# Side-chain substitutions in a minibinder against a Rhodobacterales transcription elongation factor

This site on a Rhodobacterales transcription elongation factor asks a binder to cover nonpolar surface while accommodating many charges. Its helices carry glutamates and aspartates among aromatic and aliphatic side chains, and its strands offer a hydrophobic patch bordered by polar loops.

Target sequence: MDKQALKAAMLALEAAELQEAREHYEAYLQESRLAENEPHERDEMASARIAADLAHGFDAPIHDHEAKIMALRDMDFAPRDSVGPGAVVSWNGRNFVVAVATQRFEVDGETYMGISMDSPVYRKIDGLAAGETFEMNGIEITLDRVV

The starting minibinder has 75 residues, with two helices and a short C-terminal loop.

Starting sequence: QEEEEEEEGALETFIRFLEIIIRMLRRLREEMDDPNLSPRERRQLRERIRRIEPMAAYFFRQFRYKLEQFFFFPQ

All structures and binding effects described here are computed, not measured. Each candidate is made from, and compared with, the parent, meaning the best design so far.

## Glu3Pro + Met24Gln

This pair leaves predicted binding about unchanged. In the binder's first helix, Pro3 removes a negative charge near target Asp118, while Gln24 trades methionine's contact with target Glu31 for a hydrogen bond to target Tyr28. The effects may be small or may cancel, and the parent is kept.

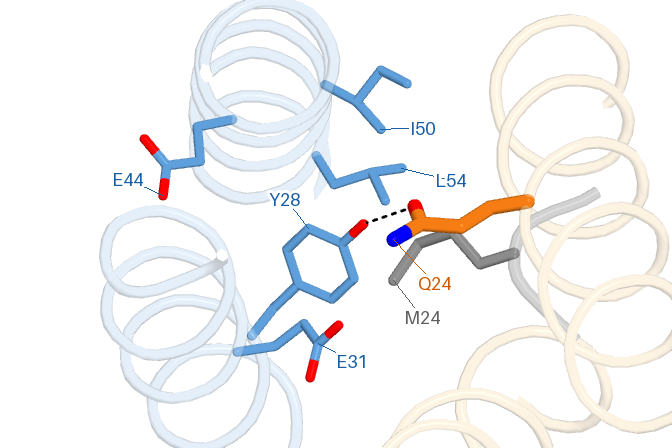
Met24Gln near target Tyr28 and Glu31, with the old side chain gray, the new one orange and target residues blue. In every panel, a dashed line is a polar contact in that particular model; the text goes by what most predictions agree on, which may be fewer bonds.

## Phe72Pro

Phe72Pro is computed to be unfavorable and is dropped. The phenylalanine, in the binder's terminal loop, has no steady target contact, and proline only grazes target Met136. Proline may instead act by constraining the backbone, since binder Tyr65 loses its hydrogen bond to target Glu17 and binder Phe70 leaves target Asp118 and Ser119.

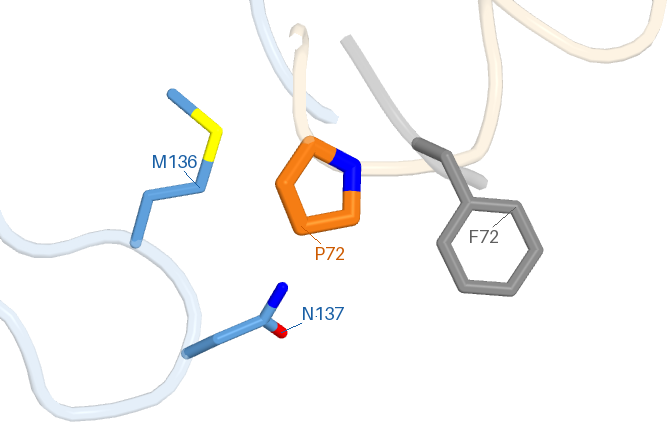
Phe72Pro near target Met136 and Asn137, with the old binder overlaid on the new pose.

## Phe14Lys

This candidate is expected to be a weaker binder, so the parent stays. Phenylalanine in the first helix rests against target Pro61, whereas lysine hardly reaches target Asp64. The hydrogen bond from binder Tyr65 to target Glu17 also disappears. A flexible, charged side chain may support this region less well than a ring.

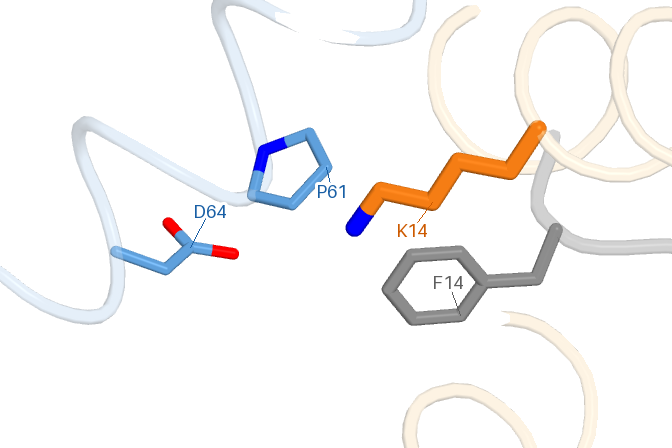
Phe14Lys with target Pro61 and Asp64.

## Glu3Ile

The calculation is indifferent to Glu3Ile, which is not adopted. Isoleucine removes the like charge near target Asp118 but makes little contact in return. Together with the earlier proline, this suggests that the repulsion costs little.

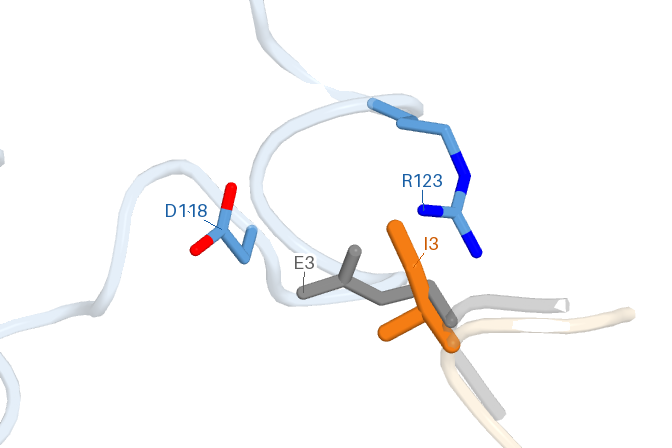
Glu3Ile with target Asp118 and Arg123.

## Glu31Met

Glu31Met is predicted to improve binding and enters the parent. The binder's glutamate, in the first helix, has no steady partner, and methionine only brushes target Glu38. A few contacts elsewhere lapse, including that of binder Phe14 with target Pro61, so contacts do not explain the gain. Removing a negative charge beside an acidic stretch of the target is a plausible cause.

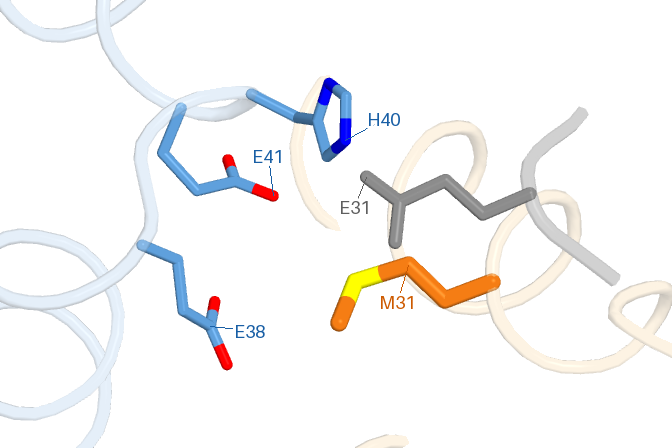
Binder Glu31Met with target Glu38, His40 and Glu41.

## Pro74Val

Pro74Val is strongly disfavored by the calculation and is discarded. Proline in the terminal loop lies against target Met113, while valine merely skims target Asn137. Binder Gln69 also loses its hydrogen bond to the backbone of target Ser116, and binder Phe70 loses packing. The proline ring probably holds the loop in a shape that seats these neighbors.

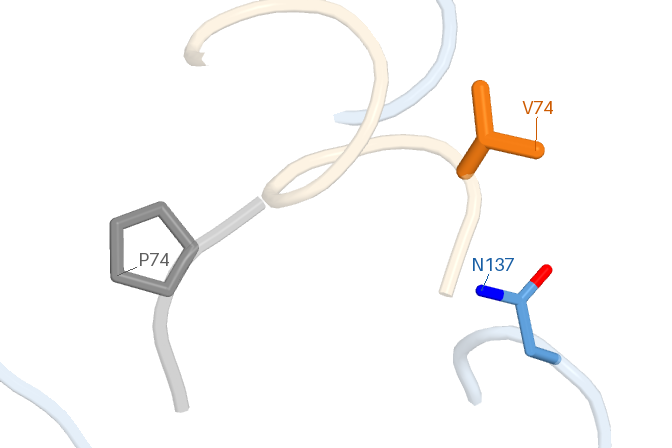
Pro74Val near target Asn137, with the old binder overlaid on the new pose.

## Pro74Ile

This candidate is far inferior by the score, and proline stays. Contact with target Met113 again gives way to a glancing approach to target Asn137, and binder Gln69 again releases target Ser116. With both β-branched residues behaving alike, hydrophobicity appears unable to replace proline's geometry.

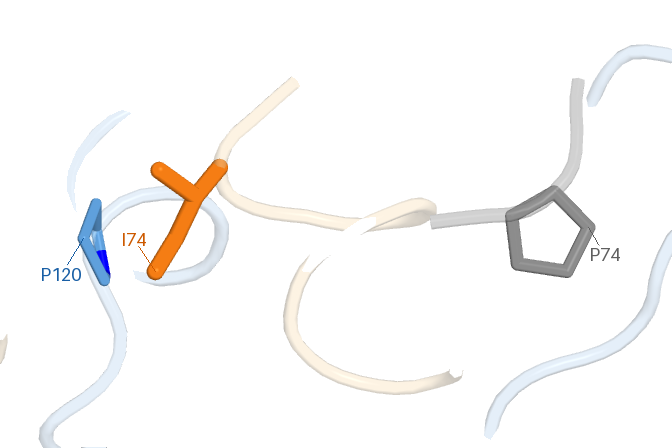
Pro74Ile with target Pro120, the old binder superimposed on the new pose.

## Arg23His + Pro54Asn

These substitutions are computed to be neutral together and are not retained. In the binder's first helix, Arg23 has no steady contact and histidine scarcely meets target Ser47. In the second, proline and asparagine both sit at the fringe of target His24. Removing a helical proline often helps folding, but no binding benefit is predicted for this pair.

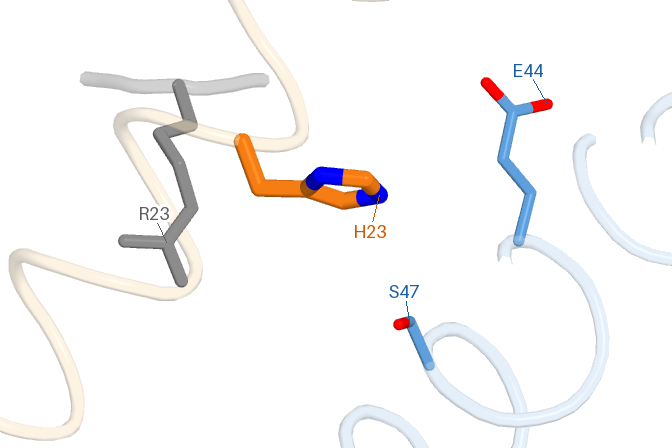
Arg23His with target Glu44 and Ser47.

## Arg48Lys

Arg48Lys is predicted to impair binding and is set aside. Arginine in the second helix forms salt bridges with target Glu31 and Glu38 and lies against target Leu34. Lysine keeps only marginal contact with target Glu31, which binder Met24 and Ile52 also cease to cover. Charge alone seems insufficient, perhaps because arginine reaches farther and offers more hydrogen-bond donors.

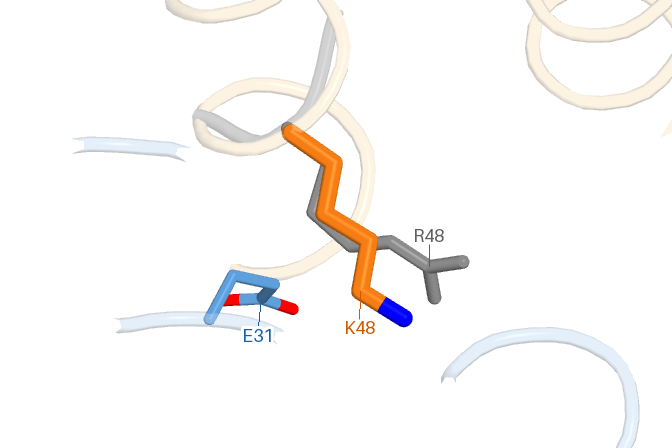
Arg48Lys near target Glu31, with the old binder overlaid on the new pose.

## Gln75Ile

The candidate is about level with the parent, which is kept. The binder's last residue gives up backbone hydrogen bonds to target Trp91, Asn92 and Arg94, along with contact with target Met136, and settles against target Ile141. The terminus appears to accept either arrangement.

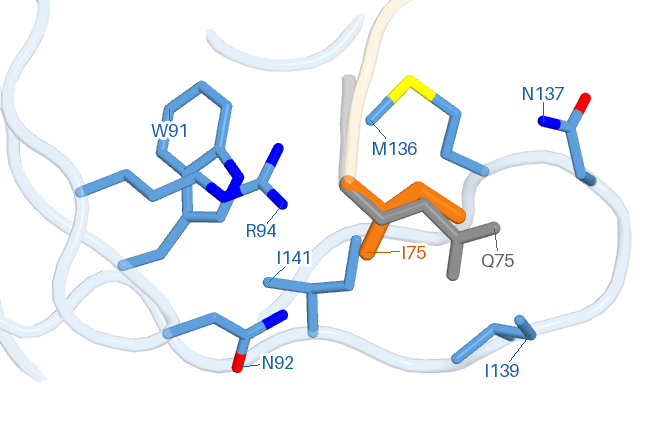
Gln75Ile among target Trp91, Asn92, Arg94, Met136 and Ile141.

## Ile20Val + Phe70Pro

The calculation disfavors this pair, and neither substitution is kept. In the first helix, residue 20 shifts from target Ile50 and Leu54 to target Tyr28. At the end of the second, residue 70 leaves target Asp118, Ser119 and Pro120 for the hydrophobic patch around target Trp91 and Phe96. Hydrogen bonds from binder Tyr58 to target His65 and from binder Gln69 to target Ser116 are lost. Proline may distort the helix end, although its effect is not isolated.

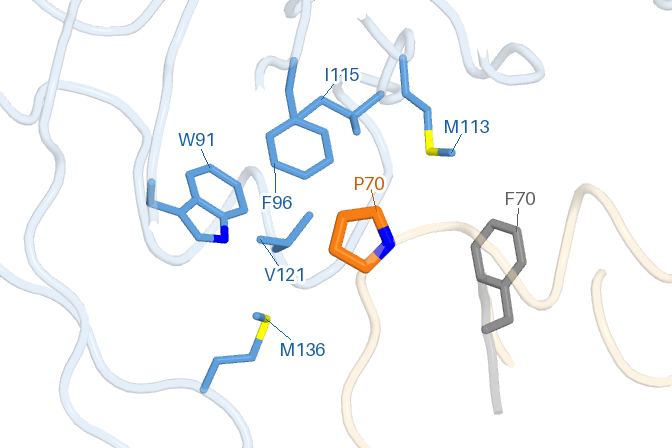
Phe70Pro near target Trp91, Phe96, Ile115 and Val121, with the old binder overlaid on the new pose.

## Met55Ser

This candidate is expected to be a stronger binder and becomes the parent. Methionine in the second helix contacts target His24, Ala27 and Tyr28. Serine keeps both aromatic neighbors and adds a hydrogen bond to the tyrosine. Meanwhile, binder Met24 moves from target Glu31 onto target Ile50 and Leu54, and binder Arg27 gains a hydrogen bond to target Ser47. The small hydroxyl side chain may both supply a polar partner and let the helices settle differently.

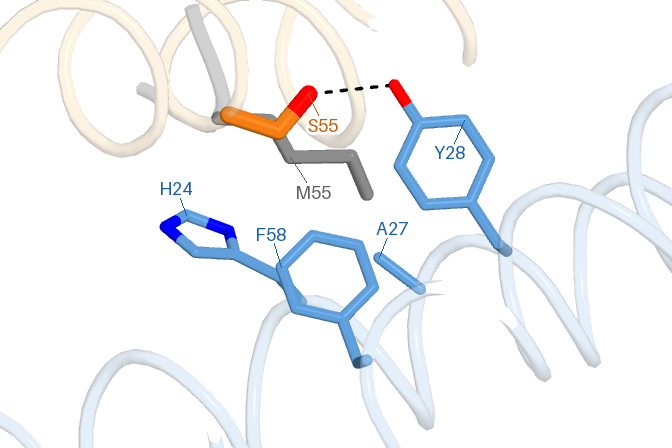
Met55Ser with target His24, Ala27, Tyr28 and Phe58.

## Phe17Leu + Ile20Val

Predicted binding is essentially unaltered, and the parent stands. In the binder's first helix, Leu17 keeps contact with target Gly57 but not target Leu54, which binder Val20 still covers. This nonpolar face seems to tolerate somewhat smaller side chains, which also points to proline as the likelier liability in Ile20Val + Phe70Pro.

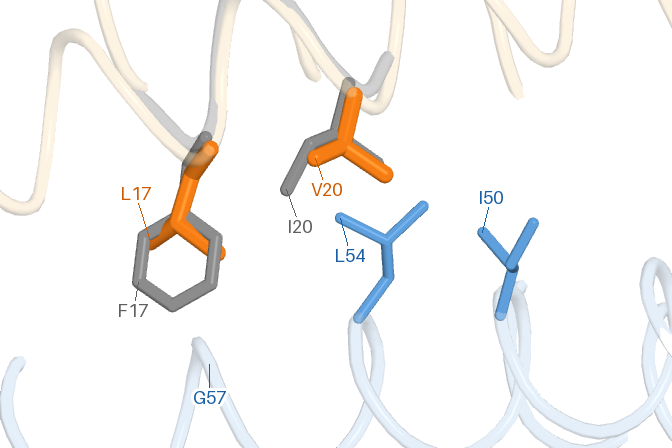
Phe17Leu + Ile20Val with target Ile50, Leu54 and Gly57.

## Phe73Asp

Phe73Asp makes no appreciable difference by the score and is not carried forward. The loop phenylalanine sits among target Trp91, Phe96, Met113, Ile115, Val121 and Met136, whereas aspartate makes only a backbone hydrogen bond to target Arg94. The contacts do not readily explain why losing this packing is tolerated, though new contacts along the first helix may compensate.

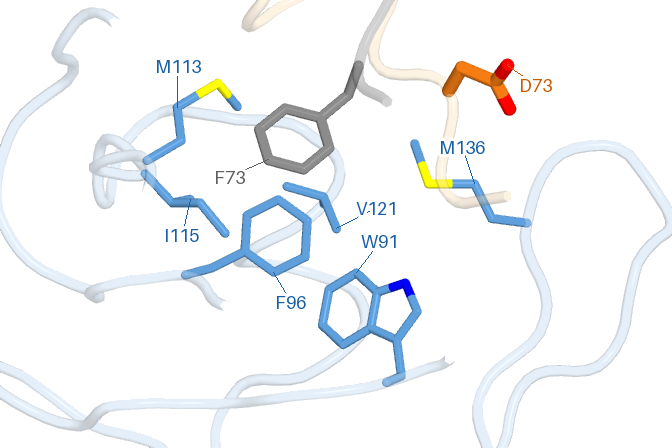
Phe73Asp with target Trp91, Phe96, Met113, Ile115, Val121 and Met136.

## Phe17Tyr

The calculation neither favors nor disfavors Phe17Tyr, so phenylalanine remains. Both rings lie against target Leu54 and Gly57, and the added hydroxyl finds no hydrogen-bond partner on the target.

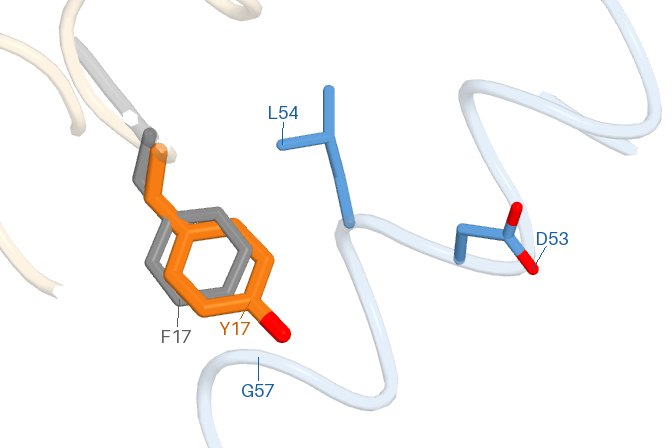
Phe17Tyr with target Asp53, Leu54 and Gly57.

## Phe70Val

This candidate is expected to bind about as well as the parent, which is retained. Valine keeps contact with target Pro120 while giving up target Asp118 and Ser119. An aromatic ring therefore appears unnecessary at this helix end.

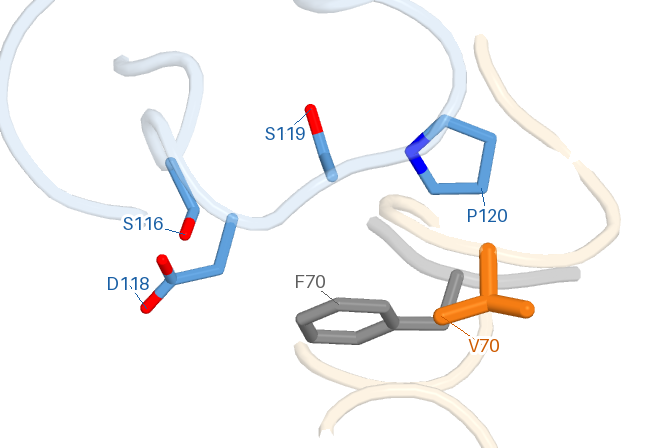
Phe70Val with target Ser116, Asp118, Ser119 and Pro120.

## Arg27Val + Glu30Gln

The pair is computed to be favorable, and both substitutions enter the parent. In the binder's first helix, Arg27 hydrogen-bonds to target Ser47 and the backbone of target Pro39, whereas valine fits against target Asp43 and Ser47. Binder Glu30 has no steady contact, but glutamine hydrogen-bonds to target Asp43. An amide can donate to a carboxylate that glutamate would repel, which may contribute, but neither substitution is tested alone.

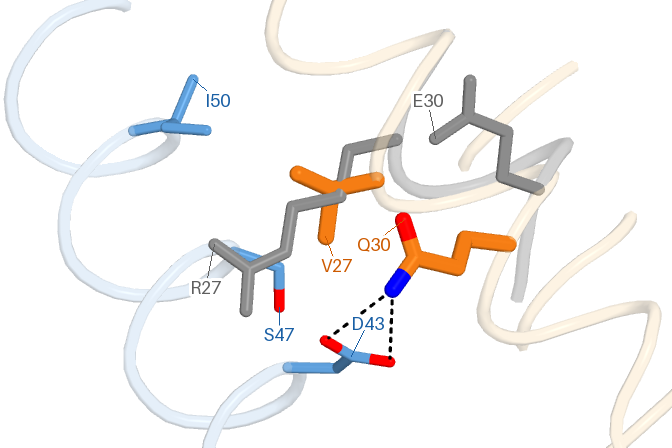
Arg27Val + Glu30Gln near target Asp43, Ser47 and Ile50, with the old binder overlaid on the new pose.

## Arg51Leu

Arg51Leu is inferior by the score and is dropped. Arginine in the second helix lies along target Ala27 and Tyr28 and forms a salt bridge with target Glu31. Leucine makes only glancing contacts, with target His24, Ala27 and Gln30. It probably lacks both the reach and the charge that suit this position.

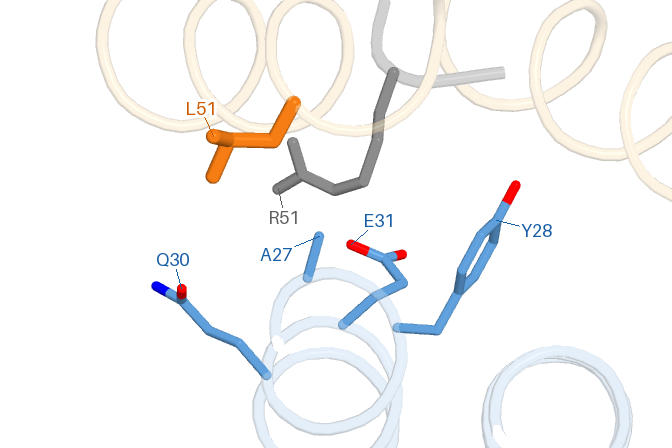
Arg51Leu with target Ala27, Tyr28, Gln30 and Glu31.

## Arg48Gln + Glu68Arg

This pair is predicted to impair binding greatly, and the parent is kept. In the binder's second helix, Gln48 still touches target Glu31 but loses the salt bridge, as well as a hydrogen bond to target Ser47. Binder Arg68 touches target Met113 but turns a salt bridge with target Arg104 into a meeting of like charges. Binder Val27 and Gln30 also leave target Asp43. Both lost charge pairs plausibly contribute, in unknown shares.

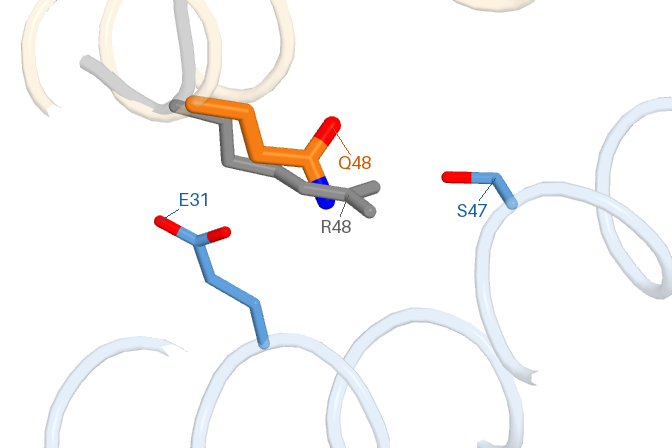
Arg48Gln with target Glu31 and Ser47.

## Arg27Val + Glu30Gln + Glu31Met + Met55Ser

The best design overall carries these four substitutions. It is far superior to the starting design by the score, and its interface is predicted with confidence.

Final sequence: QEEEEEEEGALETFIRFLEIIIRMLRVLRQMMDDPNLSPRERRQLRERIRRIEPSAAYFFRQFRYKLEQFFFFPQ

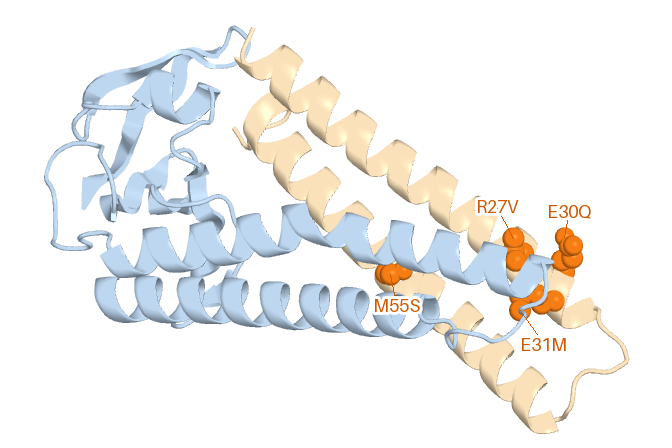
The final complex, with the target pale blue, the binder pale orange and side chains that differ from the start as orange spheres.

Against the target's acidic helices, the predictions favor arginines at binder positions 48 and 51, both paired with target Glu31, and a small hydrogen-bonding residue at 55 facing target Tyr28. Near target Asp43 they favor uncharged side chains: valine at 27 together with glutamine at 30, and methionine at 31. Nonpolar binder residues 17, 20 and 24 cover target Leu54, with some latitude in size at the first two, and phenylalanine is preferred to lysine at 14.

Toward the binder's C terminus, the favored designs keep Pro74, an acidic residue 68 opposite target Arg104, and hydrogen bonds from binder Tyr58, Tyr65 and Gln69 to target His65, Glu17 and Ser116, respectively. The evidence for these polar contacts is indirect, since none of the four residues is substituted alone. Binder positions 3, 73 and 75 tolerate the substitutions tried, despite the extensive packing of Phe73.

The predictions argue against replacing either central arginine, even with lysine at 48, against exchanging binder Pro74 for a branched residue, and against introducing proline at 72. Proline at 70 and a positive charge at 68 are probably also best avoided, although each appears only in a pair.